# Mutating a nanobody against the IS66 accessory protein TnpB

The target is the IS66 family insertion sequence element accessory protein TnpB from Sphingobacteriaceae.

Target sequence: MSLLSLPAHVHYYLYAGHADMRRTFEGLCDLVRNEMQADPLDHQVYIFINRRGTQVKLLLWEGDGFSIYHKRLEAGTFERPAATGNGQQVIISRTSLQLILQGVRLQSVSYRKRYERKPSS

Starting nanobody, numbered sequentially along the chain: QVQLVESGGGLVQAGGSLRLSCTASGYTVSDYNSAWYRQAPGKERELVAAIFTTGNTNYADSVKGRFTISRDNTKNTVSLQMDSLKPEDTAVYYCNARGPDDSIDSVNNFWGQGTQVTVSS

Predicted starting complex, target first:
């Protein structure tokens, strides 16, 4: 999966635990249902990182089937954002996921000003 | 203000039935993933059953075929029908609601106070 294929209007949920990368479609769906308390058919992106931080899988229901993006690093590790709040999952932004996949440290970047439509109160 | 109020717990003989109810206020139950958890003394809290915004359900293996989770959007309630109860089902049962967006300034993970279910042999 390239950066251009990441959907823009969905949530990205990182599983807070360590996932065994031998898990395939059914195994990852089991983690979503049983440990993340979410439905893998809800069109959100679910992200799994192994214990060593060397592999990542993204799981997405596309309406007619599941897609899995699997990346294994030949050196180095994926950054794992802190698992706080919910304890079972971490919400991350699409931009943060892109940075993690490319090996950019999240704390080393900052945003320049952009227009923001203010939410209705 | 979000509130979850549980009812229906009590003492029942093995083989009997109970129906737990969770009445939600301050949010619409169909917009949240709902679940029942339980915690027996000296044990960790465990998932019992979930009903997702999609309408799909998930059950712990230990209760499949005996317990049924349901949602009533008119009454804004989530219920757990517990049949063929066993002494091992004895626990405090908690209603949980989890929203799709966990922001820093909003709490989208809500718990009830718990209701005791005791199954005598």

All structures and binding effects here are computed estimates that only experiments could confirm.

Mutant 1. Pro100 to Asn in the binder's CDR3 raises predicted binding over the starting design. Proline only grazes the target's strand residues His11 and Tyr13, whereas asparagine hydrogen-bonds to both and rests against His11. Its amide can donate and accept hydrogen bonds, which proline's ring cannot, and this probably explains the gain. This mutant becomes the baseline.

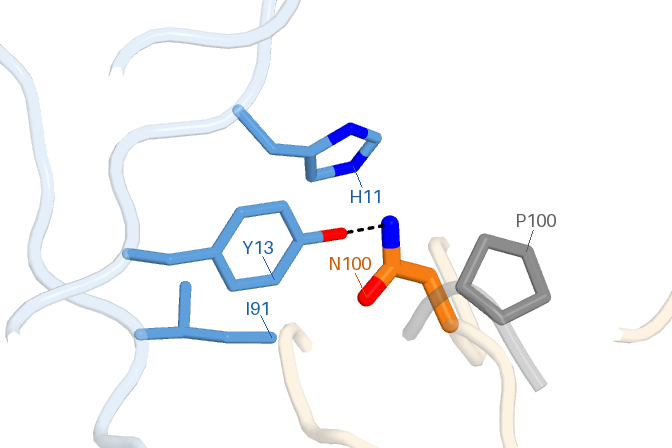
Pro100 to Asn near the target's His11, Tyr13 and Ile91, with the old side chain gray, the new one orange and target residues blue. Only one of the repeated predictions is pictured each time, with dashes for its possible hydrogen bonds; the description keeps to bonds found in a majority of the models.

Mutant 2. After Thr54 to Arg in CDR2, predicted binding falls far below the baseline. The binder's threonine hydrogen-bonds to the target's loop residue Asp39 and sits against Asp39 and Asp42. Arginine might seem a natural partner for these acids, but the mutant cannot be placed reliably on the target. A long side chain may simply not fit where the compact threonine does, and the baseline stays.

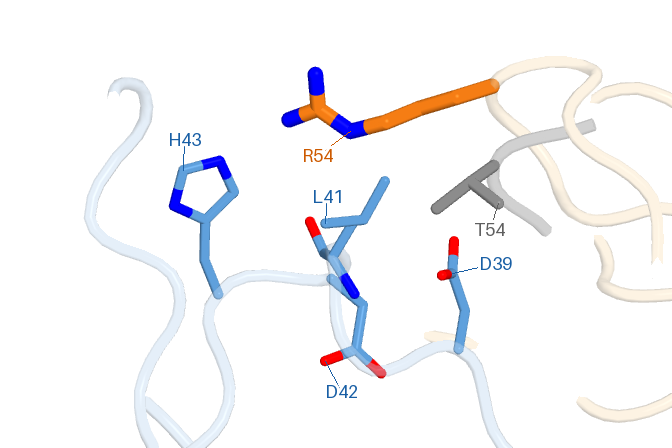
Thr54 to Arg beside the target's Asp39, Leu41, Asp42 and His43.

Mutant 3. With Asn56 to Ser in CDR2 and Arg98 to Leu in CDR3, the expected affinity is much lower. In the baseline, the binder's Asn56 hydrogen-bonds to the target's Asp39, while Arg98 bonds to the backbone of the target's Met36 and lies along Gln37. Serine has less reach, and leucine's side chain cannot hydrogen-bond. No dependable binding arrangement emerges, and either mutation could be responsible, so neither is kept.

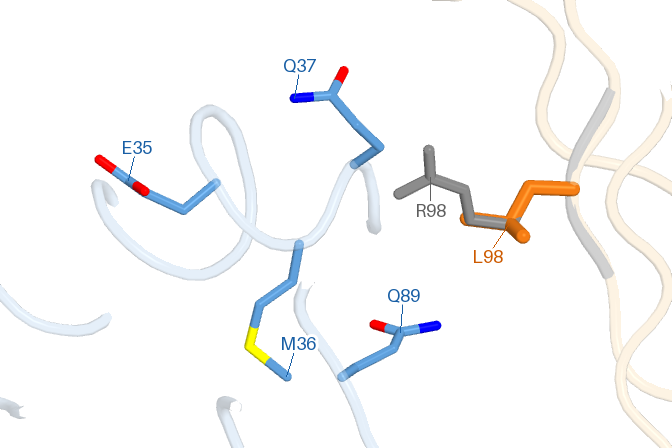
Arg98 to Leu, laid onto the baseline pose, near the target's Met36, Gln37 and Gln89.

Mutant 4. The binder carrying Thr54 to Asn and Asn100 to His is predicted to bind far more weakly than the baseline. Its position on the target is too uncertain to read new contacts from. Both replacements are polar, but their different shapes may disturb the hydrogen bonds from Thr54 to the target's Asp39 and from Asn100 to the target's His11 and Tyr13. Their separate effects are unknown, and both are dropped.

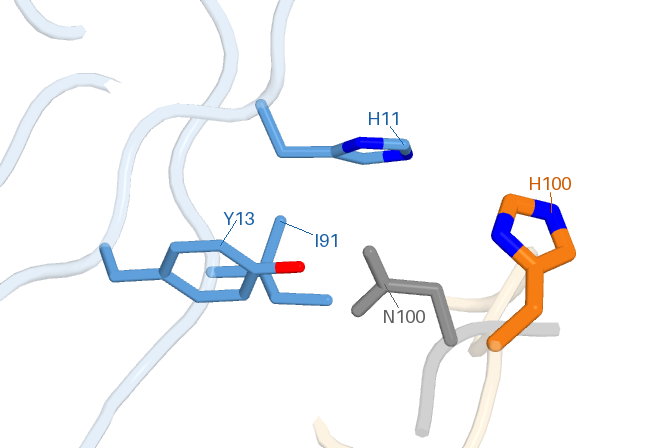
Asn100 to His, overlaid on the baseline pose, with the target's His11, Tyr13 and Ile91.

Mutant 5. Once Ala50 to Gln in CDR2 and Asp102 to Asn in CDR3 are introduced, the modelled interaction weakens. Alanine only brushes the target's Gln37, and glutamine reaches a hydrogen bond with the backbone of the target's Arg33. However, Asp102's bond to the target's His11 gives way to no lasting contact. The binder's Tyr37 and Phe52 also lose their packing against Gln37, and its Val107 leaves the target's Tyr13. These losses seem to outweigh the new bond, so the baseline stands.

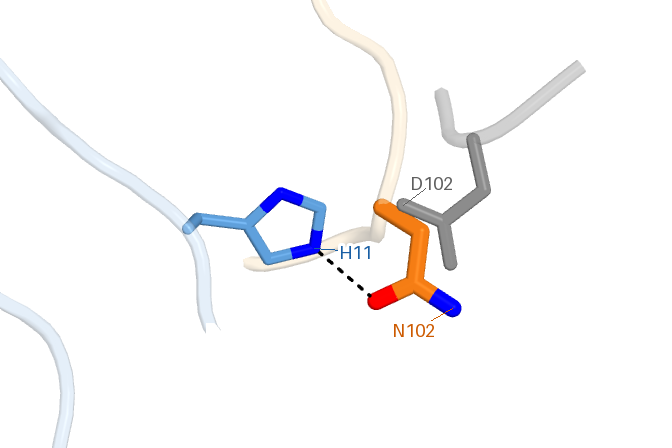
Asp102 to Asn next to the target's His11.

Mutant 6. Given Phe52 to Arg in CDR2 and Asn100 to Ser, the binder greatly underperforms the baseline in predicted binding. Phe52 normally covers the target's loop at Gln37, Ala38 and Asp39. Arginine replaces that flat ring with a flexible, charged chain, and serine may be too short to bridge the target's His11 and Tyr13. The mutant has no trustworthy placement to help separate these explanations, and it is set aside.

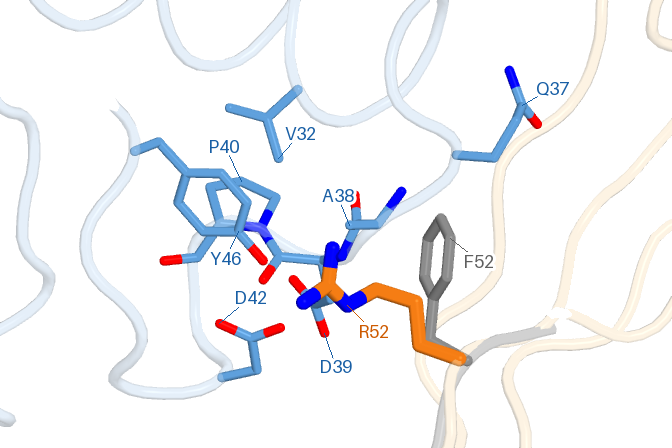
Phe52 to Arg, laid onto the baseline pose, among target residues including Gln37, Ala38, Asp39 and Asp42.

Mutant 7. Phe52 to Asn together with Asn100 to His sends predicted binding sharply down, again with no reliable pose. Asparagine offers much less surface than phenylalanine to the target's Gln37 to Asp39 loop. Yet histidine at binder position 100 also appears in mutant 4, so this result cannot establish the ring's importance by itself. The baseline is unchanged.

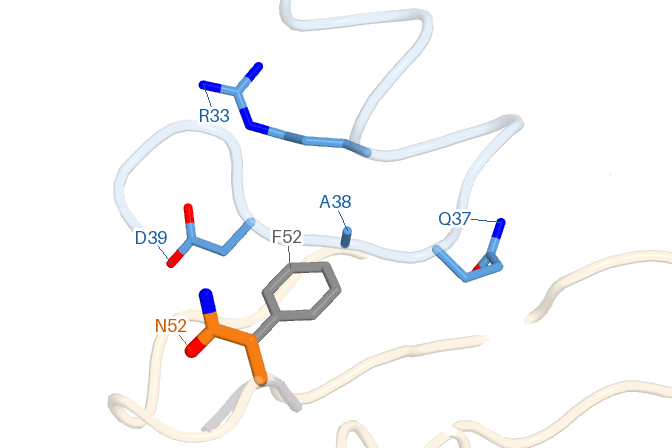
Phe52 to Asn, overlaid on the baseline pose, near the target's Arg33, Gln37, Ala38 and Asp39.

Mutant 8. After Asn58 to Tyr in CDR2 and Arg98 to Lys, predicted binding improves on the baseline. Tyrosine gives up asparagine's hydrogen bonds to the target's Asn34 and Arg33 backbone but still packs against Arg33. Lysine stays against the target's Gln37 without arginine's bond to Met36. The whole binder shifts: its framework Leu47 now meets the target's helix at Arg33 and Asn34, and its Tyr37 bonds to the Asn34 backbone. Meanwhile, its Tyr37 and Phe52 stop packing against Gln37, and its Val107 leaves the target's Tyr13. A better fit along the helix may explain the gain, though neither mutation can be credited alone. Both enter the baseline.

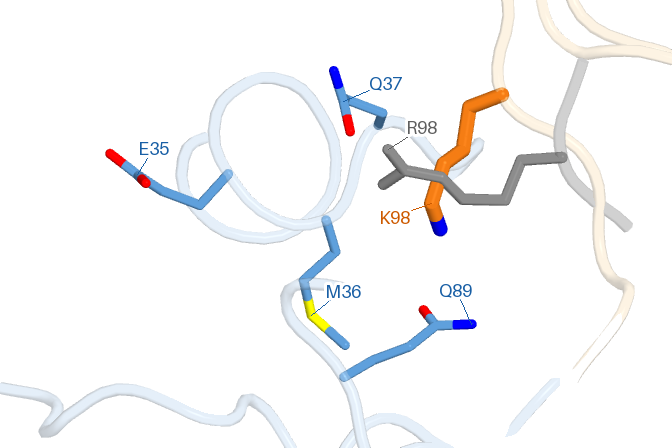
Arg98 to Lys beside the target's Glu35, Met36, Gln37 and Gln89.

Mutant 9. With Val107 to Leu in CDR3, the expected affinity is about the same. In this pose neither side chain keeps steady contact with the target, so the extra carbon probably has little to act on. The baseline retains valine.

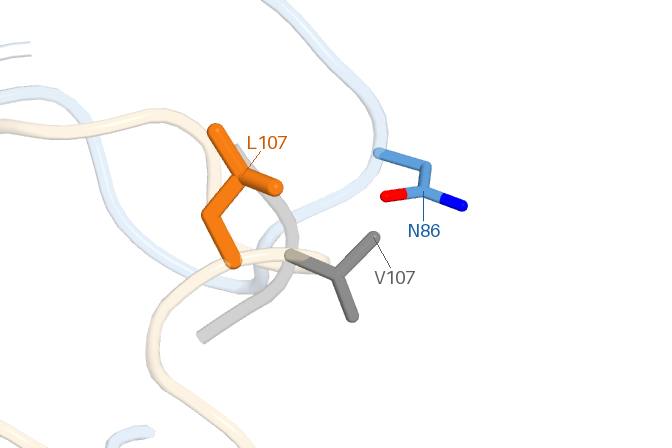
Val107 to Leu, shown with the target's Asn86.

Mutant 10. The binder with Asn56 to Ala and, in CDR3, Asn109 to Ser is predicted to bind much more weakly than the baseline. These asparagines hydrogen-bond to the target's Asp39 and Gln37, respectively. Alanine cannot make such a side-chain bond, and serine may fall short of its partner. Loosening both holds on one target loop could explain why no convincing pose is found. Neither mutation is kept.

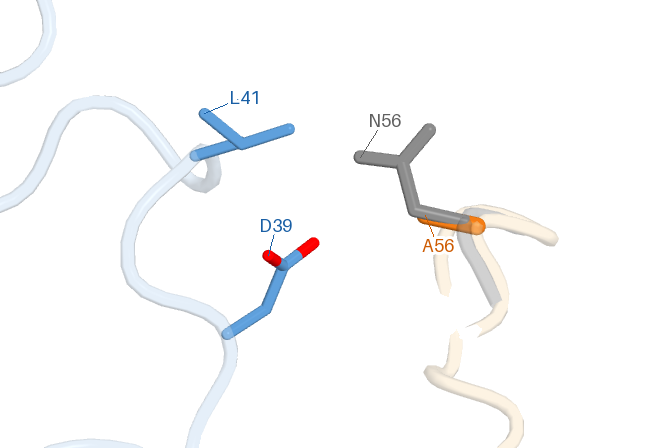
Asn56 to Ala, laid onto the baseline pose, near the target's Asp39 and Leu41.

Mutant 11. Once Phe52 to Leu and the CDR3 mutation Asn108 to Asp are introduced, the modelled interaction weakens greatly and the binder's placement becomes uncertain. Leucine is hydrophobic but lacks the flat face that Phe52 presents to the target's Ala38 and Asp39. The binder's Asn108 has no steady target contact, although a new charge there could affect the CDR3 loop. The cause remains ambiguous, and the baseline stays.

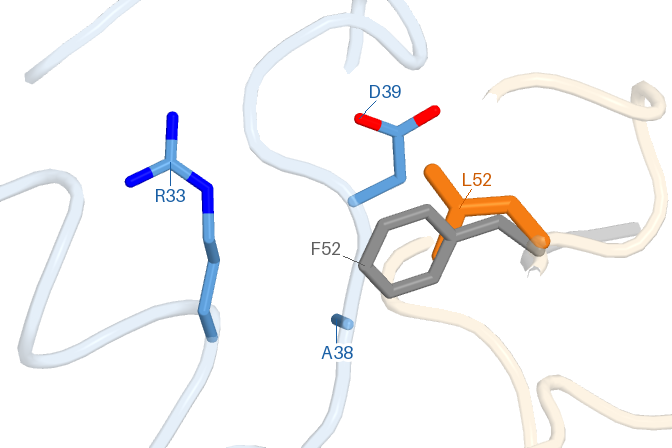
Phe52 to Leu, overlaid on the baseline pose, with the target's Arg33, Ala38 and Asp39.

Mutant 12. Carrying Asn56 to Thr and Asn108 to Asp, the binder falls far short of the baseline in predicted binding, with no dependable pose. Threonine is shorter than asparagine and branched near the backbone, so it may miss the target's Asp39. Since Asp108 is shared with mutant 11, it could also account for both results. These mutations are discarded.

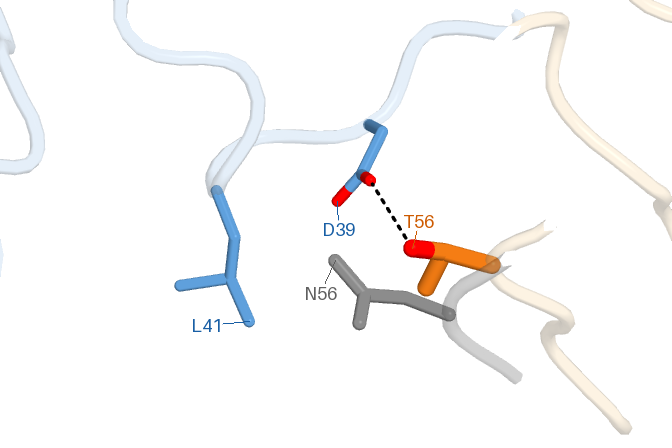
Asn56 to Thr beside the target's Asp39 and Leu41.

Mutant 13. Asp102 to Ile on the binder lowers predicted binding relative to the baseline. Aspartate now lies against the target's Ile91, while isoleucine settles against His11 instead. The binder's Val107 gains contact with the target's Gln89 and Ile91, but its Tyr37 loses the bond to the target's Asn34 backbone. Added hydrophobic contact apparently does not compensate for that rearrangement. Aspartate stays.

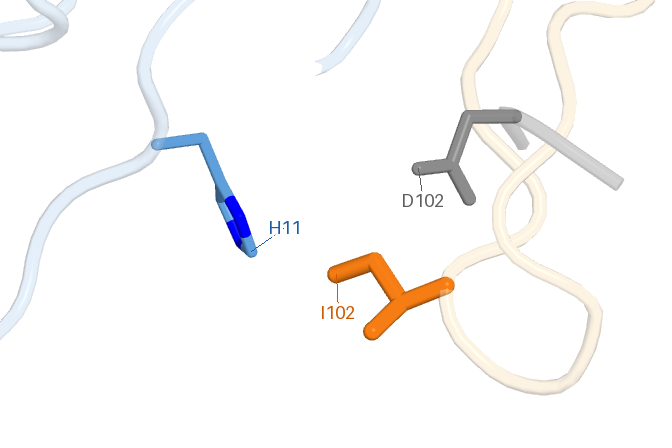
Asp102 to Ile near the target's His11, with the old binder laid onto the new pose.

Mutant 14. After Asn56 to Glu and Lys98 to Ser, predicted binding is greatly reduced, and the binder cannot be positioned with confidence. Glutamate puts a negative charge where Asn56 bonds to the target's Asp39, inviting repulsion. Serine removes most of the chain that Lys98 lays against the target's Gln37. Either could be costly, and neither is carried forward.

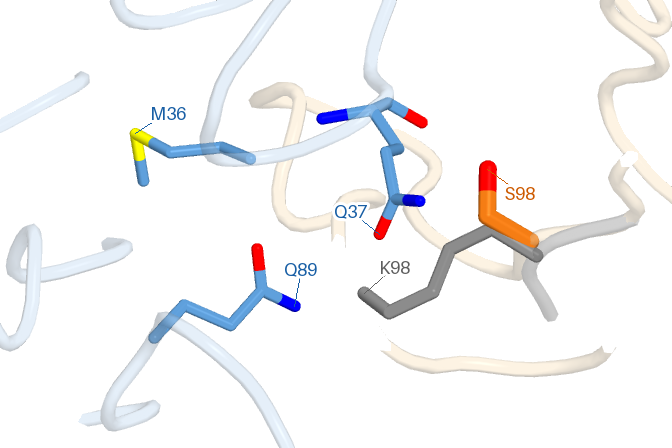
Lys98 to Ser, laid onto the baseline pose, near the target's Met36, Gln37 and Gln89.

Mutant 15. With Lys98 to Tyr alone, the expected affinity is far lower, and no reliable pose results. Here the loss can be assigned to binder position 98. A rigid ring probably cannot follow lysine's path along the target's Gln37, and the positive charge is lost too. Together with the leucine and serine mutants, this suggests a preference for a long, flexible, basic side chain. Lysine remains.

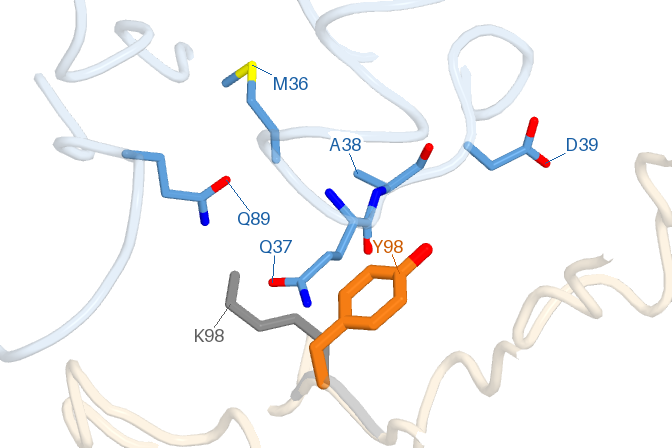
Lys98 to Tyr, overlaid on the baseline pose, among the target's Met36, Gln37, Ala38, Asp39 and Gln89.

Mutant 16. The binder with Asn56 to Arg and, in CDR3, Asp105 to Asn is predicted to bind more strongly than the baseline. Arginine turns the hydrogen bond with the target's Asp39 into a salt bridge and also lies against Leu41. Asn105 meets the target's Ile91, where aspartate had no steady contact. The binder's Tyr37 gains a bond to the target's Arg33 backbone, its Asn100 reaches Ile91, and its Val107 returns to Tyr13. In exchange, its Thr54 loses the bond to Asp39 and the contact with Asp42, and its Asn96 stops bonding to Gln37. Charge pairing and a neutral group beside Ile91 may both help, but they are not tested separately. Both mutations are kept.

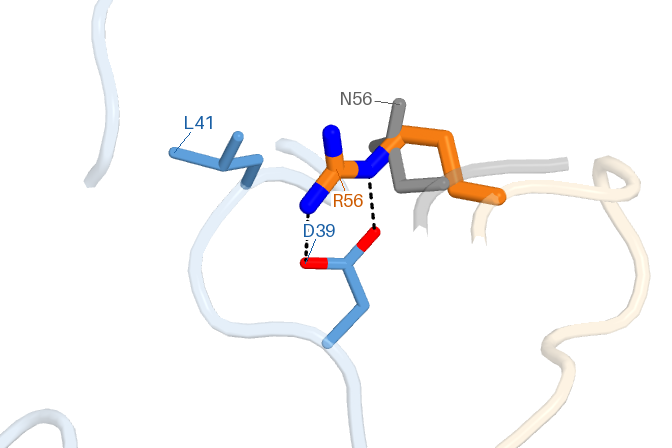
Asn56 to Arg beside the target's Asp39 and Leu41.

Mutant 16 is the best design overall, combining Asn56 to Arg, Asn58 to Tyr, Arg98 to Lys, Pro100 to Asn and Asp105 to Asn. Its interface is modelled with confidence, and its predicted binding is far better than the starting design's.

Final sequence: QVQLVESGGGLVQAGGSLRLSCTASGYTVSDYNSAWYRQAPGKERELVAAIFTTGRTYYADSVKGRFTISRDNTKNTVSLQMDSLKPEDTAVYYCNAKGNDDSINSVNNFWGQGTQVTVSS

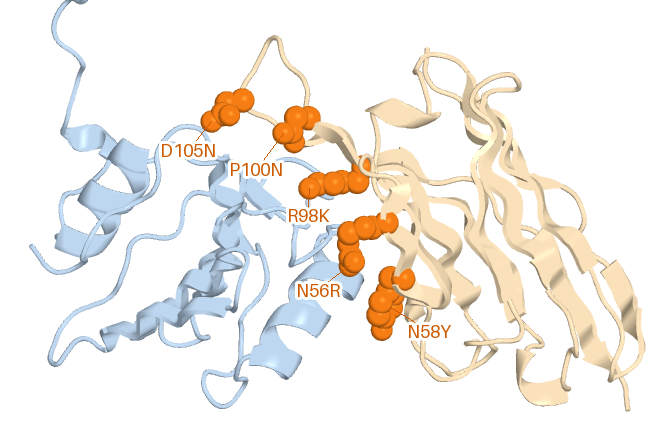
The whole final complex, with the target pale blue, the binder pale orange and the side chains that differ from the start as orange spheres.

The predictions favor a binder that joins three parts of this target. On the loop from Gln37 to Leu41, they favor a long basic side chain at binder position 56 to pair with Asp39, and an aromatic ring at 52 over Ala38 and Asp39. The target's Gln37 takes hydrogen bonds from the binder's Asn33 and Asn109 and lies against its Lys98, which also bonds to the target's Gln89. On the helix at Arg33 and Asn34, they favor packing from the binder's Leu47 and Tyr58, with its Tyr37 bonding to the backbone. On the strands, they favor an amide at binder position 100 for His11 and Tyr13, and uncharged side chains such as Asn105 and Val107 against Ile91.

The clearest things to avoid in the binder, each tested alone, are arginine at 54, tyrosine at 98 and, less severely, isoleucine at 102. The predictions also disfavor short or acidic side chains at 56 and replacements for Phe52 or Asn100, though that evidence comes only from paired mutations. Charge appears to help only where the geometry suits it: arginine near the target's Asp39 belongs to the best design at position 56, yet is predicted to be very costly at 54.